# Refining an antibody against a DUF503 protein

The target was a bacterial DUF503 domain-containing protein, possibly a single domain of it. Its binding site lay across several β-strands and adjoining loops and helix, mixing hydrophobic and charged side chains.

Target sequence: MIIGVLTLDFFLAYSHSLKEKRRFINSFIGRIQHRFNVSVSEVDFQDSWQRARIAVALVNSEGSMVRQVMDKILAEANDYPEAVLSGHKLDLY

Starting antibody Fv: VH: QVQLQESGPGLVKPSETLSLTCTVSGGSISSGFRTWIRQPPGKGLEWIGYINPRGITIYNPSLKSRVTISVDTSKSQFSLKLSSVTAADTAVYYCATLSNRPNYFGLTMDVWGHGTTVTVSS VL: DIQMTQSPSSVSASVGDRVTITCRASQGIESYLAWYQQKPGKAPKLLIYASDKLDSGVPSRFSGSGSGTDFTLTISSLQPEDFATYYCQQFYSPPITFGQGTKVEIK

This is the structural model for those sequences.
Amino acid sequence: MIIGVLTLDFFLAYSHSLKEKRRFINSFIGRIQHRFNVSVSEVDFQDSWQRARIAVALVNSEGSMVRQVMDKILAEANDYPEAVLSGHKLDLY
Amino acid sequence: QVQLQESGPGLVKPSETLSLTCTVSGGSISSGFRTWIRQPPGKGLEWIGYINPRGITIYNPSLKSRVTISVDTSKSQFSLKLSSVTAADTAVYYCATLSNRPNYFGLTMDVWGHGTTVTVSS
Amino acid sequence: DIQMTQSPSSVSASVGDRVTITCRASQGIESYLAWYQQKPGKAPKLLIYASDKLDSGVPSRFSGSGSGTDFTLTISSLQPEDFATYYCQQFYSPPITFGQGTKVEIK
Repeated sequence: MIIGVLTLDFFLAYSHSLKEKRRFINSFIGRIQHRFNVSVSEVDFQDSWQRARIAVALVNSEGSMVRQVMDKILAEANDYPEAVLSGHKLDLY
Repeated sequence: QVQLQESGPGLVKPSETLSLTCTVSGGSISSGFRTWIRQPPGKGLEWIGYINPRGITIYNPSLKSRVTISVDTSKSQFSLKLSSVTAADTAVYYCATLSNRPNYFGLTMDVWGHGTTVTVSS
Repeated sequence: DIQMTQSPSSVSASVGDRVTITCRASQGIESYLAWYQQKPGKAPKLLIYASDKLDSGVPSRFSGSGSGTDFTLTISSLQPEDFATYYCQQFYSPPITFGQGTKVEIK
């Protein structure tokens, strides 16, 4: 059993309110949940207008499958129009 | 291995626009952030701004109204324009790449150009 | 903006000395800190990333430590090639900011 956790740090250069940030959060999380069989949530910086830390979790019997899914999710994070991915970390358990 | 080289005029008149180009060779920086930094004579380093792979720019607020960073992927180049220069803009200008490290938070400037001196004087 | 304050501004030392340079952030930056070495007329060179990780090819006499607001670069036994100016840098939040530098010079 392999559990993967991908942590994504975003800087939201154009956000000037928690409302604008929540629009990004809801859009990103919704997009990932619809396209991938994963658990995803904001896990830090809830009171910041311009920062978000989002975690994605996946369980599978094979680590190569976890890496493939997480690589696709990372590509989505890099291609999001209003956010700068400033850091990421993949942990396997 | 990626190499960066700055080019542009070494002398710029006050009130004009400083224009520099960074040429990328020896590889690709498609995942890296194209970055400009400057260092006034005898002083420390000042970040000017960057442009990420998707074209999102972030600039130092102290320079934001005067700065444009852009990319020409067909020439493997990125550029800096700084308008309305004064003597305070005299510095060595560096281009660099910021890159993510696998499994670590934060971007680091791991590849630097050699620097080019720009003097602003009448 | 996150201000990075280095101390000392300069240190005069001999080959073989232990040199310690500190860097303080005006707010918590977790471990989003890097150290650079710059020799006269040259571009800065990355030494340490993520507060305490040595970049490839950096001698083991260099080490970094700290998290939050207080960070340290240590050179355990100073070598002739280590006389340079050292900068800390944060990438926790734009604008990216550097410390003002610490010059390590021969005694």

Numbering is sequential along each chain, and antibody residues are marked VH or VL. At the start, VH F105 lay against target T7, D9, G87, H88 and K89, while VH F33 and I56 covered target V84. VL residues reached target F11, R51 and R53, among others.

All structures were computed, and each mutation's effect was judged from how a prediction model scored the interface, without experiments.

## CDR-H3, CDR-L3 and the target strands

Round 1 combined VH N100Y/G106A with VL Y92F and ranked about level with the start. In CDR-H3, Y100 replaced glancing contacts with packing against target L85, S86 and G87 and a hydrogen bond to the L85 backbone, while A106 lost glycine's faint contacts. In CDR-L3, F92 added target F45, but VL F91 left target S86. Gains and losses may have cancelled, and the mutations were dropped.

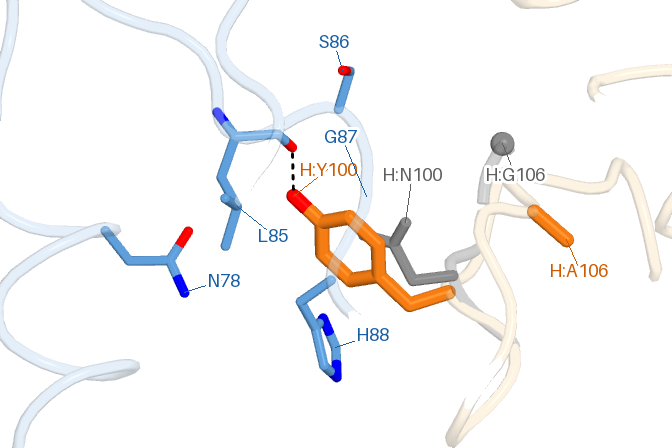
VH N100Y/G106A beside target N78 and L85 to H88, with old side chains gray, new ones orange and target residues blue. In every panel, a dashed line is a polar contact in that particular model; some don't hold up in repeat predictions, and the text doesn't count them.

In round 2, VH F105Y was predicted to be harmless but no help, and was not kept. Of the broad strand patch under this CDR-H3 phenylalanine, tyrosine retained only target K89, and VL F91 again left target S86. The contacts did not explain why the ranking held.

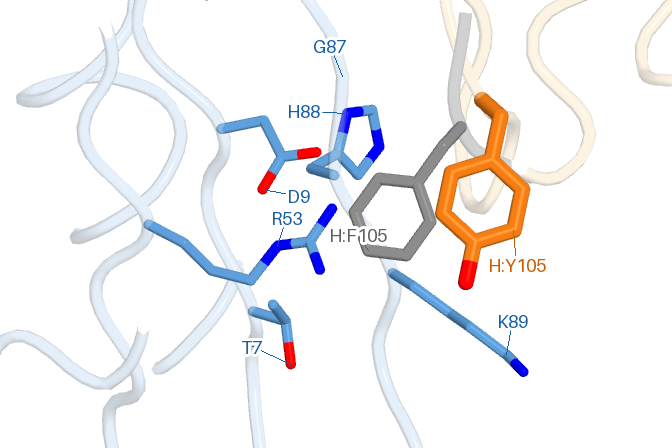
VH F105Y with target T7, D9, R53, G87, H88 and K89.

Round 3 paired VH P102Y with VL Y92F and outperformed the start in silico, becoming the current lead. Where proline had made no lasting contact, VH Y102 grazed target R67 and H88. Its neighbours VH N103 and Y104 gained backbone hydrogen bonds to H88, perhaps because removing proline let CDR-H3 settle along the strand. VL F92 kept its hold on target R51 and added F45, while VL F91 lost target S86. Neither mutation was tested alone.

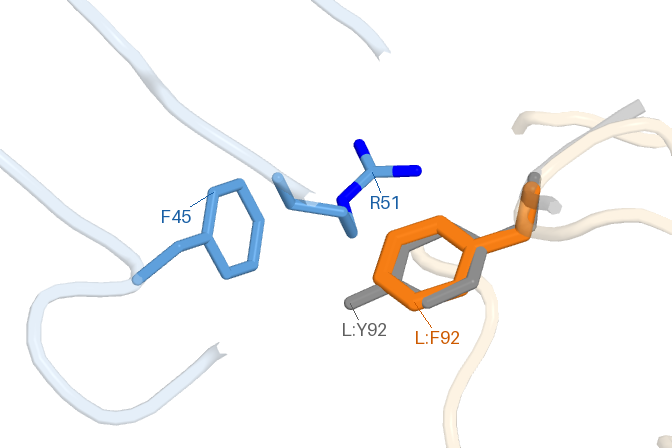
VL Y92F with target F45 and R51.

Round 4, VL S93D, left the ranking essentially unchanged and was set aside. A marginal CDR-L3 contact with target R51 became a salt bridge, whose attraction may only have repaid the cost of removing water from the charges.

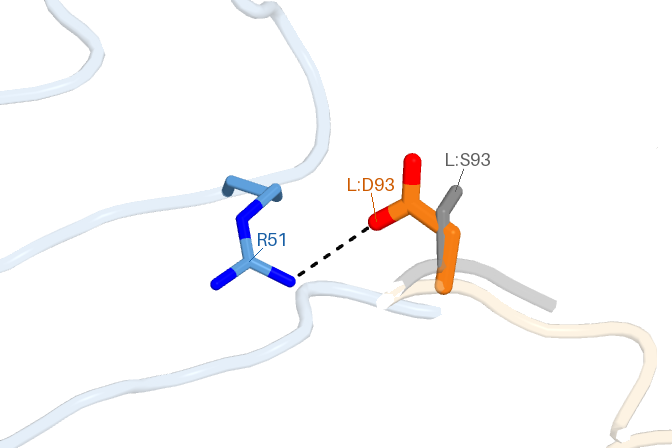
VL S93D with target R51.

## CDR-H2, the CDR3 loops and the target loops

Round 5 introduced VH R54Q/Y102R with VL F92Q, ranked far lower and was discarded. In the current lead, VH R54 of CDR-H2 rested on target D79 and hydrogen-bonded to the Y80 backbone, VH Y102 grazed target R67 and H88, and VL F92 engaged target F45 and R51. The mutant could not be placed reliably on the target, so the damage could not be traced to one residue.

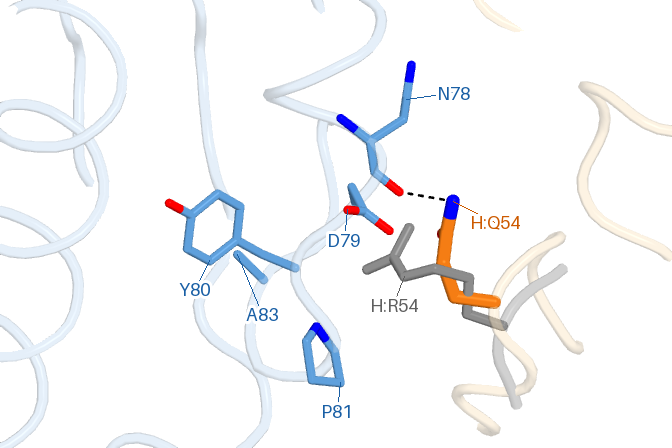
VH R54Q with target N78, D79, Y80, P81 and A83.

In round 6, VH P53K with VL P94M/P95H was predicted to improve binding and became the current lead. VL P94 had contacted only target F11, whereas the longer, flexible methionine also reached A13 and Q50. VH K53 in CDR-H2 newly brushed target D79, VL position 95 stayed out of steady contact, and VH I58 lost target F11. Methionine's wider coverage was a plausible cause, though replacing three prolines could also have relaxed the loops.

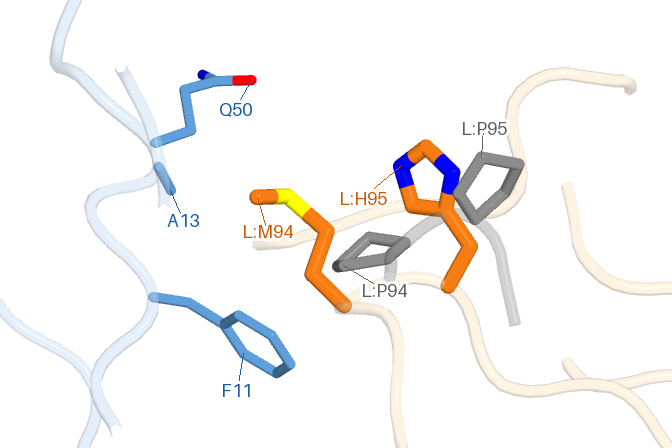
VL P94M/P95H with target F11, A13 and Q50.

Round 7 applied VL S93D to this new background, where it was neutral by the score and was not adopted. Serine and aspartate both merely skimmed target F11 and R51, with no salt bridge this time.

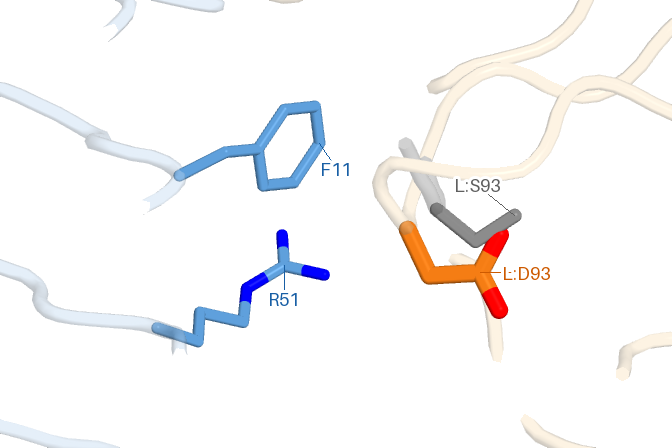
VL S93D with target F11 and R51.

Round 8 joined VH N52T/N100I to VL S93D and was superior by the score, so all three were carried forward. VH T52 in CDR-H2 leaned on target V84, where asparagine had made no stable contact. VH I100 exchanged a hydrogen bond to the target L85 backbone for packing against that residue. VL D93 remained peripheral and had just been neutral alone, which suggested that the β-branched VH residues suited this hydrophobic stretch.

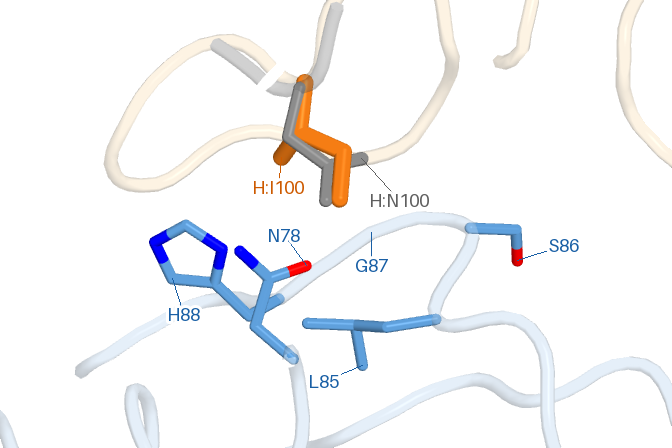
VH N100I with target N78 and L85 to H88.

## CDR-L2

Round 9 tested VL K53Q, which ranked alongside the current lead and was not retained. Neither side chain steadily contacted the target. Elsewhere, VH L107 lost its packing against target S86 at no evident cost.

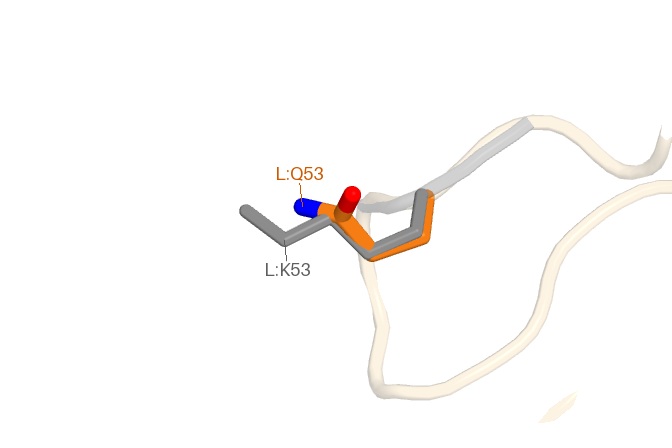
VL K53Q, with no target residue near enough to draw.

VL D55Q, in round 10, made no real difference in silico and was also left out. As in the previous round, the mutation removed a charge that lay away from the contact surface.

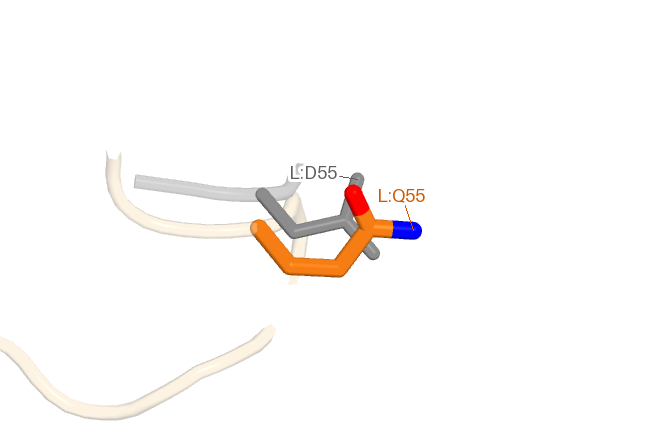
VL D55Q, with no target residue within drawing range.

## Around target F11, the helix and the charged patch

Round 11, VH Y50K/R101K, underperformed in silico and was rejected. Before and after, VH position 50 in CDR-H2 only grazed target F11, and position 101 in CDR-H3 only grazed target H88. The harm may have been indirect, since packing was lost between VH I56 and target A83 and between VH Y102 and target L74. A new hydrogen bond from VL Y32 to target R53 did not rescue the design.

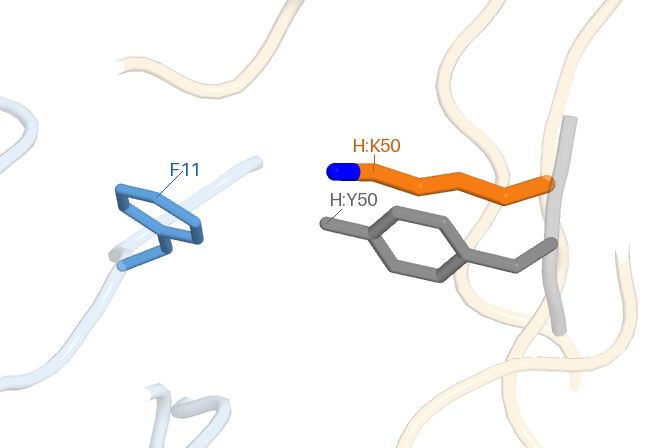
VH Y50K with target F11.

Round 12 combined VH R101K/Y102W with VL D93E and was predicted to impair binding, so the current lead stood. VH Y102 had by now come to pack against target L74 and hydrogen-bond to D71 in the helix. Tryptophan kept L74 and added H88 but, lacking the hydroxyl, lost the D71 bond. VH K101 still grazed target H88, and VL E93 lost a faint contact with target R51. The missing bond may have mattered, although VH R101K was common to this setback and the previous one.

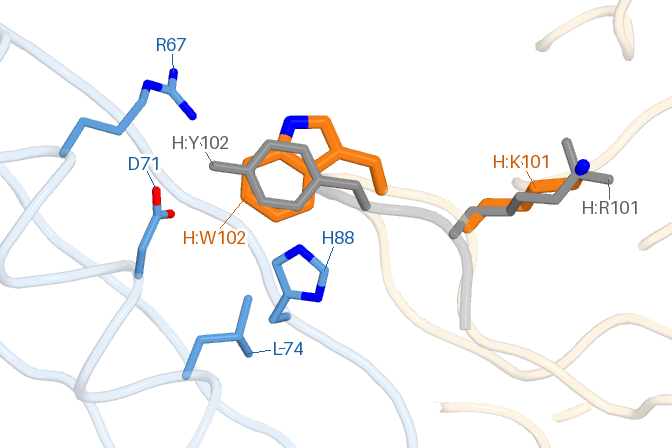
VH R101K/Y102W with target R67, D71, L74 and H88.

In round 13, VL F91S ranked higher and became the current lead. This CDR-L3 phenylalanine had been lying against target F11, which serine scarcely reached, but VH I100 gained packing against target G87. As the only mutation, it earned the credit, perhaps because removing the bulky ring gave CDR-H3 room to seat itself.

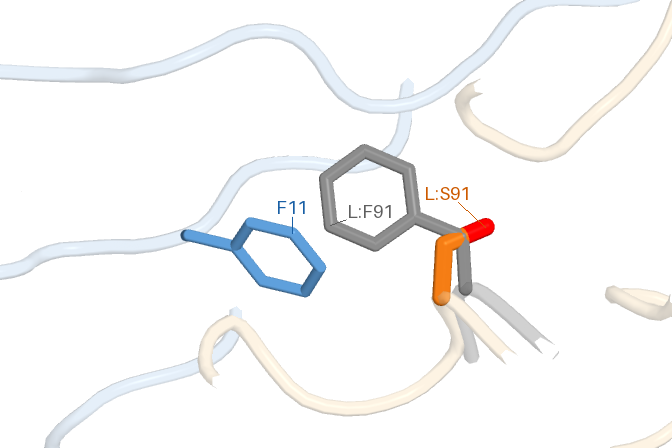
VL F91S with target F11.

Round 14, VH T52M/I100F with VL F92Y, roughly tied with the current lead and was not kept. VH M52 and VL Y92 preserved their predecessors' contacts, while VH F100 extended isoleucine's footprint to target N78 and H88. Other contacts also formed, but VH I56 lost target A83 and V84, and VH N103 lost target K89. The extra bulk seemed only to redistribute the packing.

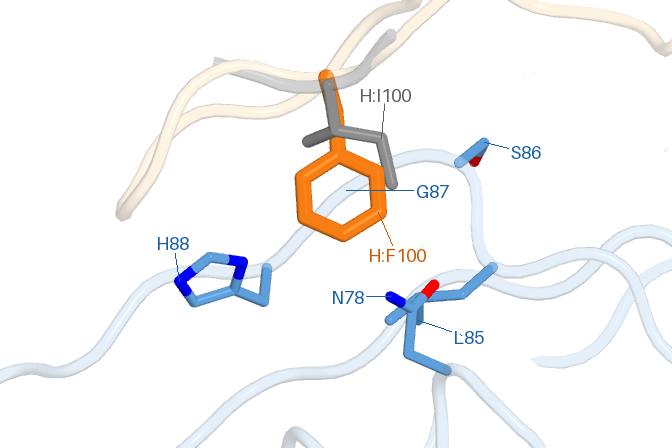
VH I100F with target N78 and L85 to H88.

Round 15 paired VH Y102S with VL E30F, was inferior by the score and was dropped. VH S102 gave up target D71 and L74, leaving a faint touch on H88. In CDR-L1, F30 met target F45 and removed a negative charge near target D9 and D44, but sacrificed the salt bridge to R53. VH I100 also lost target S86, and VH N103 its bond to target H88. Either mutation could have been responsible.

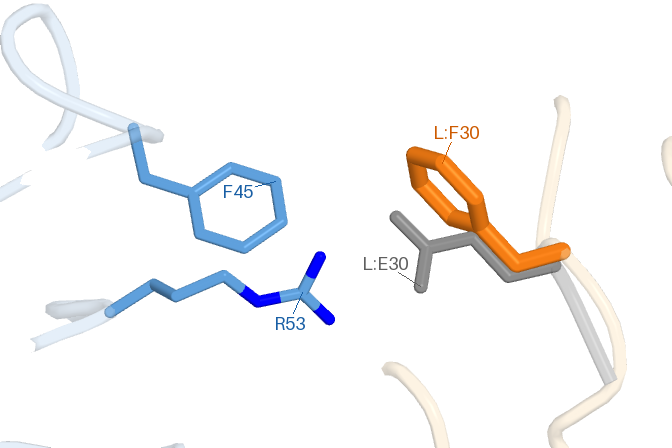
VL E30F with target F45 and R53.

## The whole interface

The best design came from round 13 and ranked far higher than the start, with a confidently predicted interface. It carried VH N52T/P53K/N100I/P102Y and VL F91S/Y92F/S93D/P94M/P95H.

Final sequence: VH: QVQLQESGPGLVKPSETLSLTCTVSGGSISSGFRTWIRQPPGKGLEWIGYITKRGITIYNPSLKSRVTISVDTSKSQFSLKLSSVTAADTAVYYCATLSIRYNYFGLTMDVWGHGTTVTVSS VL: DIQMTQSPSSVSASVGDRVTITCRASQGIESYLAWYQQKPGKAPKLLIYASDKLDSGVPSRFSGSGSGTDFTLTISSLQPEDFATYYCQQSFDMHITFGQGTKVEIK

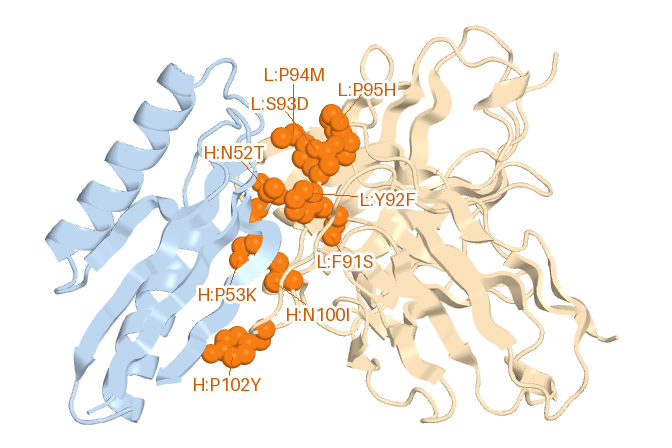
The final complex, with the target pale blue, the binder pale orange and side chains that differ from the start as orange spheres.

The predictions favored a CDR-H3 that hydrogen-bonded to the target backbone at S86, H88 and L90. Around those bonds, VH I100 supplied hydrophobic packing, VH F105 spread an aromatic ring over the strands, and VH Y102 offered a ring for target L74 and a hydroxyl for D71. VH F33, T52 and I56 surrounded target V84 with nonpolar surface, and positive VH R54 paired with target D79.

In VL, the predictions favored a small residue at 91, an aromatic at 92 against target F45 and R51, and a flexible hydrophobic residue at 94 beside target F11. VL E30 and Y32 provided polar partners for target R53 and D9, respectively. Most of these preferences rested on combined mutations or modelled contacts alone.

The predictions argued against the combinations that replaced VH Y102 or included VH R101K, above all the one that also removed VH R54 and the ring at VL 92. Removing single CDR-L2 charges or simply adding contacts was not enough to improve predicted binding.